# A nanobody against a bacterial PIN domain-containing protein

The starting design was a 126-residue nanobody (VHH), modelled against a bacterial PIN domain-containing protein with its CDR3 loop spanning target helices and loops. All structures and binding outcomes described here came from prediction rather than measurement.

Target sequence: MPRVTFDTNIFIARKRAKLPDSFYLSVVVLQELVVGADRDTTVKELYRVKKIYEKADRLLVPDAEDWWLAGKVINSMQRGLKSQKGGVTPKLSTDQKHRITHDVLIARTAKRAGVTVITDNLRDFEAIQRFCNVRFVSGDEYFGNES

Starting binder sequence: EVQLVESGGGLVQPGGSLRLSCAASGRTSSIKAMAWYRQAPGKGRELVAGIFPDGSTFYADSVKGRFTISRDNAKNTLYLQMNSLRPEDTAVYYCAAAANIFDFVLDRDDEGNIYWGQGTLVTVSS

Predicted starting complex, target first:
């Protein structure tokens, strides 16, 4: 069984990619899939998927330390944005903070399980590498040159 | 390439039973999840039951307790035992196969992630 987990956009944007028969599932990614579901039946089936991955011990779930680190990463990134003189400091938007939080939670849970993250958001995972040294690769690299 | 051939459909009275079969051939080693879908006249195709690589199963609410999915890996054959049939079960039943359950749940069929059979008609009427 491959020790990989997929970012949400792999499921949604790479419809031609042949998913392996088994992998690790981030509960953060699962939550994003539920949010994007447009039918009650899809939500019910995703709940069934959650139960299956829980039973198989392949559901990646954040703990308190993962949430704590997400806050530290956001704090560090905002302090790094303080490059302007004159007292005005840019801040991360609410959407940016949510994205960073999700990415940190995915990275932390994958690192703890010895699992590689497959993602097309390479710059986002590069940005958090010094806080969580998770292995990650692009969809192109993982699936090969999709023909 | 995977080929799926359904059989076992027919006419049956309400309350009756039928057993559908789906024989898989070709590159069947790439198939890890299988499912039955159905399509009633004028309606979209809907998931009826599925079976995962670990042998776990799931069912649509409308058939739970009446239908049983099973798989014989030695024969590469998927089964659907349909009991207590109702007129609303009338549909063309399709066998489906994919490498992963997310292909079914997220409807990732746009690029041929799901292999389909030709269908077998089930009619439930007096």
């Amino acid at each position: 069984m491959p020790r990989v987990t997929f970012d949400t956009n792999i499921f949604i944007a790479r419809k031609r990619a042949k998913l392996p028969d088994s992998f690790y599932l981030s509960v953060v990614v699962l939550q994003e899939l539920v949010v994007g579901a447009d039918r009650d039946t899809t939500v019910k089936e995703l709940y069934r998927v959650k139960k299956i991955y829980e039973k198989a011990d392949r559901l990646l779930v954040p703990d308190a330390e993962d949430w704590w680190l997400a806050g530290k990463v956001i704090n560090s990134m905002q302090r790094g944005l303080k490059s302007q003189k004159g007292g005005v400091t840019p801040k991360l938007s609410t959407d940016q903070k949510h994205r960073i939080t999700h990415d940190v939670l995915i990275a932390r849970t994958a690192k703890r399980a010895g699992v590689t993250v497959i993602t097309d958001n390479l710059r986002d995972f590069e940005a958090i590498q010094r806080f969580c040294n998770v292995r990650f690769v692009s969809g192109d690299e993982y699936f090969g040159n999709e023909s | 390439e995977v080929q799926l051939v359904e059989s076992g459909g027919g006419l049956v009275q309400p309350g009756g039973s039928l057993r559908l079969s789906c024989a898989a051939s070709g590159r069947t080693s790439s198939i890890k999840a299988m499912a039955w879908y159905r399509q009633a006249p004028g309606k979209g195709r809907e998931l009826v039951a599925g079976i995962f690589p670990d042998g776990s199963t799931f069912y649509a609410d409308s058939v739970k307790g009446r239908f049983t999915i099973s798989r014989d890996n030695a024969k590469n054959t998927l089964y659907l035992q349909m009991n207590s049939l109702r007129p609303e079960d009338t549909a063309v039943y399709y066998c489906a196969a994919a490498a992963n359950i997310f292909d079914f749940v997220l409807d990732r069929d746009d690029e041929g992630n799901i292999y389909w059979g030709q269908g077998t008609l089930v009619t439930v009427s007096s």

Residues were numbered sequentially along each chain, not by an antibody scheme. In CDR3, binder Phe102 occupied a hydrophobic patch formed by target Phe11, Phe23, Leu25, Val49 and Tyr53, with binder Val105 and Leu106 packing nearby. Binder Arg108 and Asp110 through Asn113 followed a basic target loop around Arg14 to Lys18, where binder Glu111 paired with target Arg16. In CDR2, binder Phe52 and Phe58 rested on a helical surface, while framework Asp61 formed a salt bridge with target Lys44. Each mutant was built from, and compared with, the best design at that point, termed the incumbent.

## 1. Phe52→Leu/Phe102→Leu/Arg108→Tyr

The Phe52→Leu/Phe102→Leu/Arg108→Tyr mutant was predicted to bind less avidly than the starting design, which remained the incumbent. It could not be placed reliably on the target. Binder Phe52 had contacted target Ile52, and binder Phe102 the hydrophobic patch. Binder Arg108 had hydrogen-bonded to the backbone of target Phe11, Arg14 and Ala17. Tyrosine could hardly reproduce that network, a plausible cause, although no mutation was isolated.

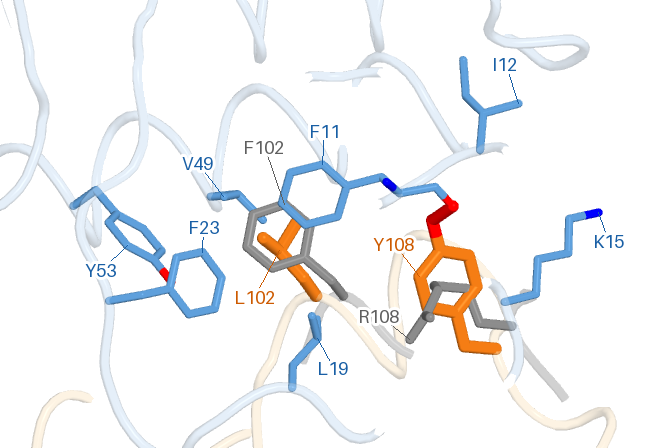
Binder Phe102→Leu and Arg108→Tyr near target Phe11, Lys15, Leu19 and Phe23, with old side chains gray, new ones orange and target residues blue. The close-ups each come from a single predicted structure, whose polar contacts are dashed; the text counts only contacts that most of the models share.

## 2. Val105→Tyr/Asn113→Ser

Val105→Tyr/Asn113→Ser made predicted binding worse and was not retained. Binder Val105 had lain against target Glu45 and Leu46, and binder Asn113 had hydrogen-bonded to target Lys18 and the Lys15 backbone. No dependable complex emerged for the mutant. Tyrosine may have crowded the helix, or serine may have been too short to reach the loop.

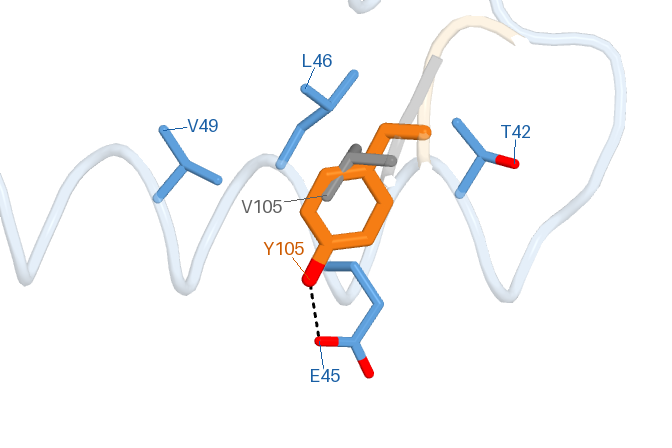
Binder Val105→Tyr beside target Thr42, Glu45, Leu46 and Val49.

## 3. Phe58→Leu/Phe102→Leu

Phe58→Leu/Phe102→Leu helped modelled binding, and this mutant became the incumbent. Binder Leu58 kept the contact with target Glu45 but lost Arg48. Binder Leu102 still met target Phe11, Phe23 and Val49, but not Leu25 or Tyr53. Leucine preserved the hydrophobic character of both positions, yet the reduced contacts did not explain the gain, and neither mutation could be credited alone.

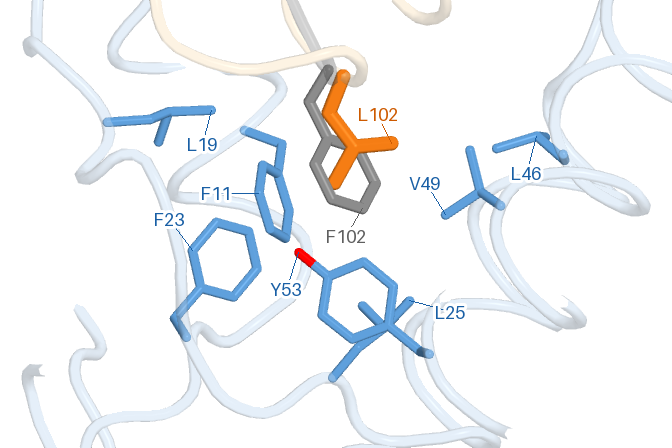
Binder Phe102→Leu among target Phe11, Phe23, Leu25, Val49 and Tyr53.

## 4. Ser56→Gln/Gly112→Trp/Asn113→Tyr

The Ser56→Gln/Gly112→Trp/Asn113→Tyr mutant was expected to bind far less avidly than the incumbent and was discarded. Binder Ser56 had grazed target Ile52, the binder Gly112 backbone had hydrogen-bonded to target Lys18, and binder Asn113 to the target Lys15 backbone. The mutant's position on the target was uncertain, but adjacent bulky aromatics may have kept CDR3 from approaching the basic loop.

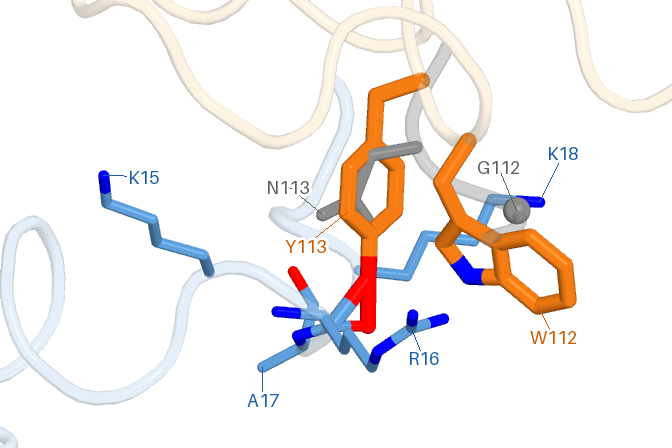
Binder Gly112→Trp and Asn113→Tyr beside target Lys15, Arg16, Ala17 and Lys18.

## 5. Asn113→Tyr

Asn113→Tyr alone made computed binding worse, leaving the incumbent unchanged. Again, no reliable bound arrangement was found. The small amide that hydrogen-bonded to the target Lys15 backbone apparently suited this site better than an aromatic ring. Because the decline was smaller than in mutant 4, one or both of the other mutations there had probably added harm.

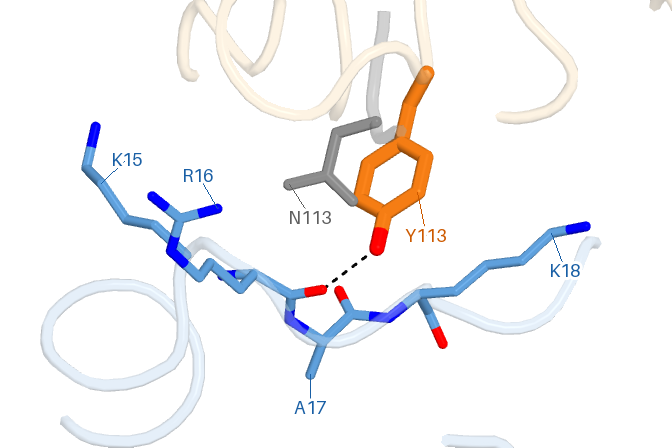
Binder Asn113→Tyr next to the target loop from Lys15 to Lys18.

## 6. Phe52→Ser/Asn100→Ser

Phe52→Ser/Asn100→Ser aided predicted binding, and both mutations were carried forward. Binder Ser52 only brushed target Ile52, against which phenylalanine had packed. Binder Asn100 had contacted target Leu19 and Phe23 and hydrogen-bonded to the Pro20 and Asp21 backbone, whereas serine lightly touched target Leu19, Phe23 and Tyr53.

Elsewhere, binder Asp61 gained packing against target Lys44 and binder Asn113 a hydrogen bond to the target Ala17 backbone, while binder Arg108 lost contact with target Lys15. Smaller side chains may have let the binder settle differently, as the local losses did not account for the improvement.

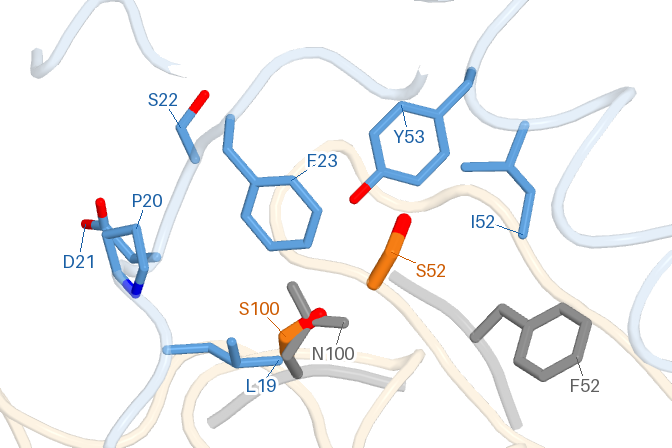
Binder Phe52→Ser and Asn100→Ser with target Leu19, Pro20, Asp21, Phe23 and Ile52.

## 7. Ser30→Asp/Leu102→Phe/Asp107→Gly

The Ser30→Asp/Leu102→Phe/Asp107→Gly mutant was predicted to bind much less avidly than the incumbent and was dropped. Binder Asp30, in CDR1, made a faint new contact with target Lys18. Binder Phe102 added target Leu25 to the patch covered by leucine, which by then included Tyr53. Binder position 107 had no persistent contact before or after.

Packing against target Lys15 shifted from binder Asp110 to Arg108 and Glu111, and binder Asn113 lost its bond to target Ala17. Glycine may have loosened CDR3, although its effect was not isolated.

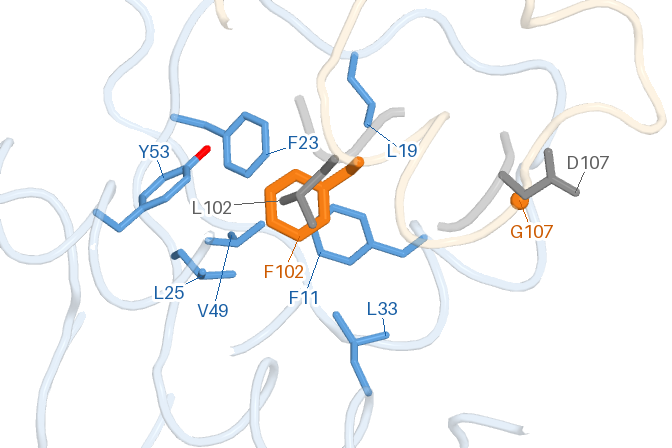
Binder Leu102→Phe and Asp107→Gly with target Phe11, Phe23, Leu25, Leu33 and Tyr53.

## 8. Ser30→Asp/Ser52→Leu/Leu102→Phe

Ser30→Asp/Ser52→Leu/Leu102→Phe made modelled binding better and gave the new incumbent. Binder Leu52 restored packing against target Ile52, binder Phe102 again reached target Leu25, and binder position 30 remained without a lasting contact. The added hydrophobic packing may have outweighed the loss of hydrogen bonds to target Ala17 and Lys18 and of packing against Lys44. Since mutant 7 shared the other two mutations, the contrast pointed to a benefit from Leu52, a cost from Gly107, or both.

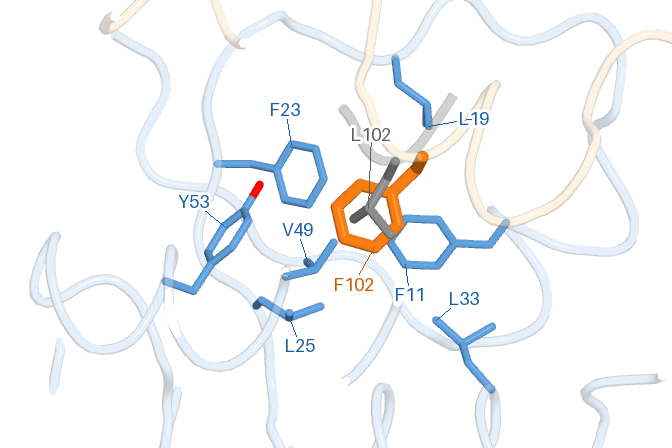
Binder Leu102→Phe among target Phe11, Phe23, Leu25, Val49 and Tyr53.

## 9. Ser56→Trp/Asn113→Gln

Ser56→Trp/Asn113→Gln severely hurt predicted binding and was not kept. Binder position 56 lay against target Ile52 with either side chain. Binder Gln113 contacted target Arg16 and hydrogen-bonded to its backbone instead of that of Lys15. Binder Asp61 also lost its salt bridge to target Lys44, and binder Asp110 its packing against target Lys15. The longer amide, the bulky tryptophan or both may have displaced the binder.

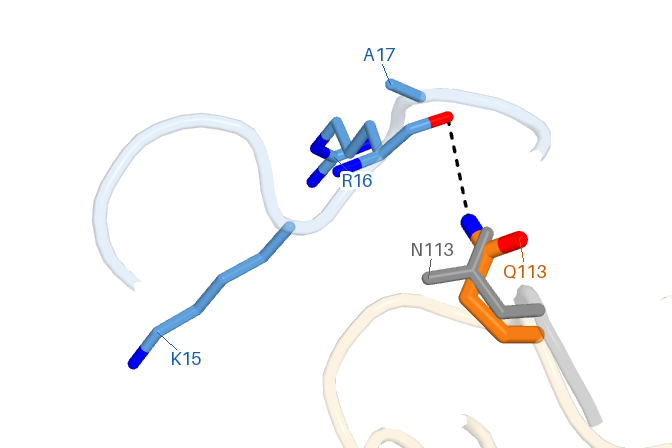
Binder Asn113→Gln beside target Lys15, Arg16 and Ala17.

## 10. Phe104→Leu

The Phe104→Leu mutant was expected to bind less avidly than the incumbent, which stood. Neither residue at this CDR3 position touched the target consistently, so the contacts offered no explanation. The aromatic ring may have supported the shape of the binder loop.

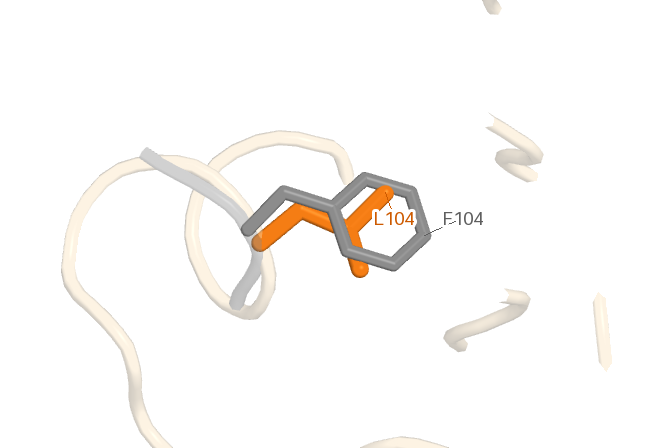
Binder Phe104→Leu, with no target residue close enough to be drawn.

## 11. Lys32→Asn/Ala99→His

Lys32→Asn/Ala99→His made little difference to computed binding, and the incumbent was retained. Binder Asn32 contacted target Asp21 as lysine had, suggesting that positive charge was not essential there. Binder Ala99 had skimmed target Leu19, Pro20 and Asp21, whereas histidine leaned on target Lys18. Offsetting effects of the two mutations could not be excluded.

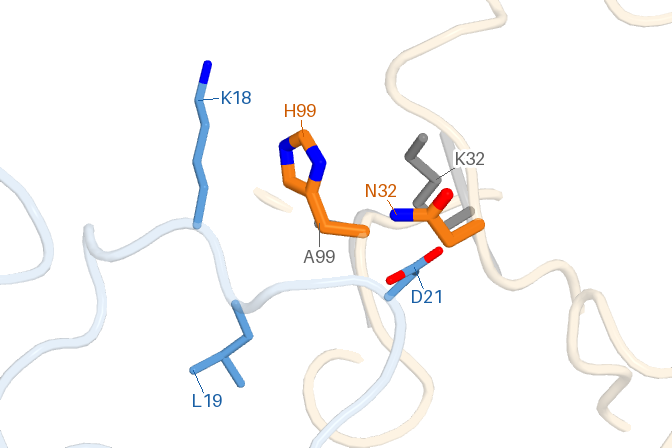
Binder Lys32→Asn and Ala99→His near target Lys18, Leu19 and Asp21.

## 12. Pro53→Ala

Pro53→Ala helped predicted binding and was carried forward. Both residues at this CDR2 position made only marginal contact with target Asp21, and binder Asp110 lost packing against target Lys15 while holding a salt bridge to it. The contacts did not explain the gain, though removing proline's backbone constraint may have let CDR2 fit more comfortably.

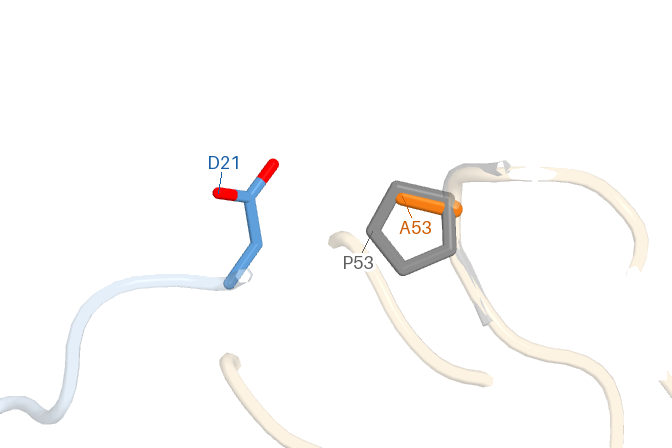
Binder Pro53→Ala near target Asp21.

## 13. Ala53→Pro/Asp107→Gly

The Ala53→Pro/Asp107→Gly mutant was predicted to bind less avidly than the incumbent and was set aside. Binder position 53 still grazed target Asp21, and binder position 107 still lacked a stable partner. However, binder Asp110 lost its salt bridge to target Lys15, against which binder Arg108 now packed, and binder Lys64 approached the like-charged target Arg48. Restoring proline could by itself have caused the decline, so the role of glycine remained unresolved.

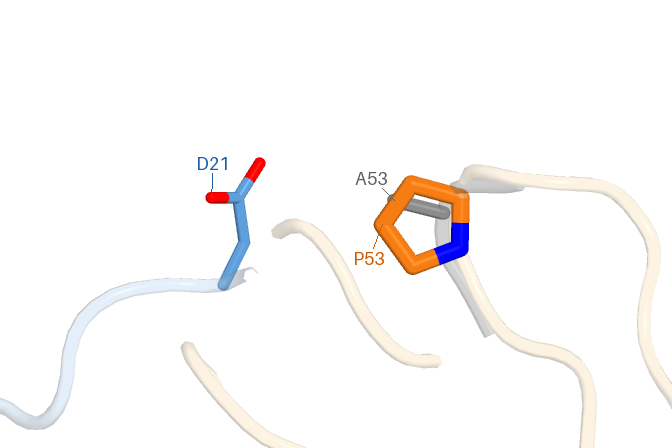
Binder Ala53→Pro near target Asp21.

## 14. Ala33→Asp/Phe102→Leu/Arg108→Tyr

Ala33→Asp/Phe102→Leu/Arg108→Tyr made modelled binding far worse and was rejected. No trustworthy placement was obtained. Binder Ala33 had made no regular target contact, whereas Phe102 had filled the hydrophobic patch and Arg108 had bonded to the target backbone. Leu102 had been tolerated in mutant 3, so suspicion fell on losing arginine, as in mutant 1, though the new CDR1 charge may also have contributed.

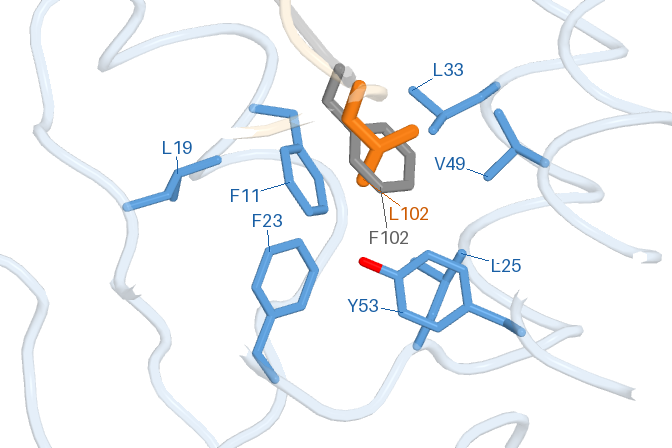
Binder Phe102→Leu among target Phe11, Phe23, Leu25, Val49 and Tyr53.

## 15. Asn113→Phe

Asn113→Phe greatly hurt predicted binding and was not adopted. The ring lay against target Arg16, Ala17 and Lys18 but could not replace asparagine's hydrogen bond to the Lys15 backbone. Binder Ser100 and Leu106 lost packing against target Leu19 and Leu33, respectively, and binder Arg108 lost its bond to the target Phe11 backbone. Bulk here appeared to disturb much of CDR3.

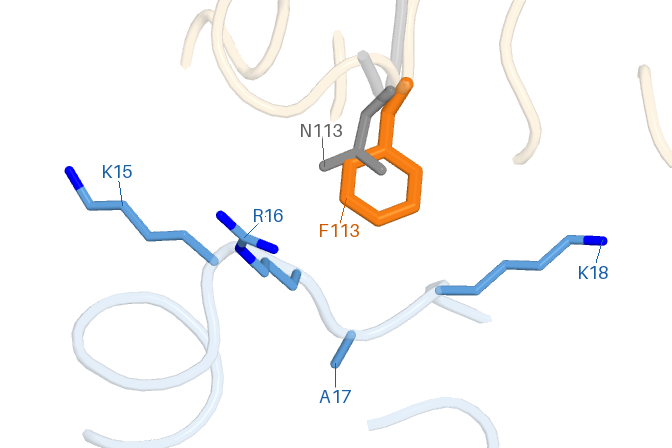
Binder Asn113→Phe beside target Lys15, Arg16, Ala17 and Lys18.

## Final design and target preferences

Mutant 12 was the best design overall, with a confidently modelled interface and far better predicted binding than the start. Its net changes were Ser30→Asp/Phe52→Leu/Pro53→Ala/Phe58→Leu/Asn100→Ser.

Final binder sequence: EVQLVESGGGLVQPGGSLRLSCAASGRTSDIKAMAWYRQAPGKGRELVAGILADGSTLYADSVKGRFTISRDNAKNTLYLQMNSLRPEDTAVYYCAAAASIFDFVLDRDDEGNIYWGQGTLVTVSS

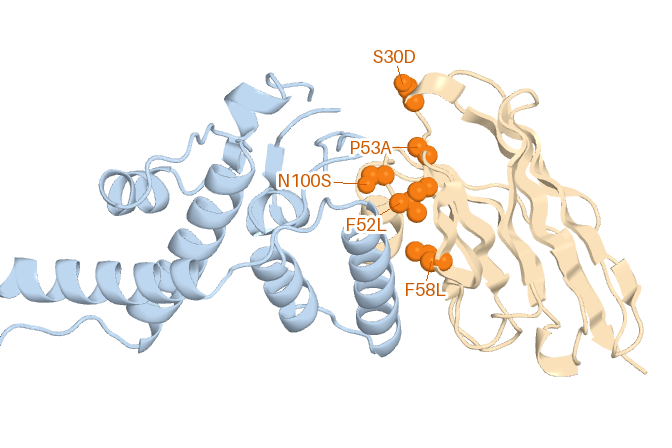
The final complex, with the target pale blue, the binder pale orange and side chains that differ from the start as orange spheres.

The predictions favored a CDR3 combining hydrophobic packing with polar recognition of the target backbone. Binder Phe102 covered the patch around target Phe11 and Phe23, where leucine was also tolerated, supported by binder Val105 and Leu106. Binder Arg108 and Asn113 supplied hydrogen bonds to the backbone, while acidic Asp61, Asp110 and Glu111 paired with target Lys44 and Arg48, Lys15, and Arg16, respectively. Alanine was preferred to proline at binder position 53. Leucines at 52 and 58, facing target Ile52 and Arg48, and a small serine at 100 were favored only in combination with other mutations.

The predictions argued most clearly against aromatics at binder position 113, where every replacement tried belonged to a poorer mutant, and against Phe104→Leu, despite its lack of steady target contact. Tyrosine at 105 or 108, glycine at 107 and larger residues at 56 or 112 also appeared best avoided, although none was tested alone.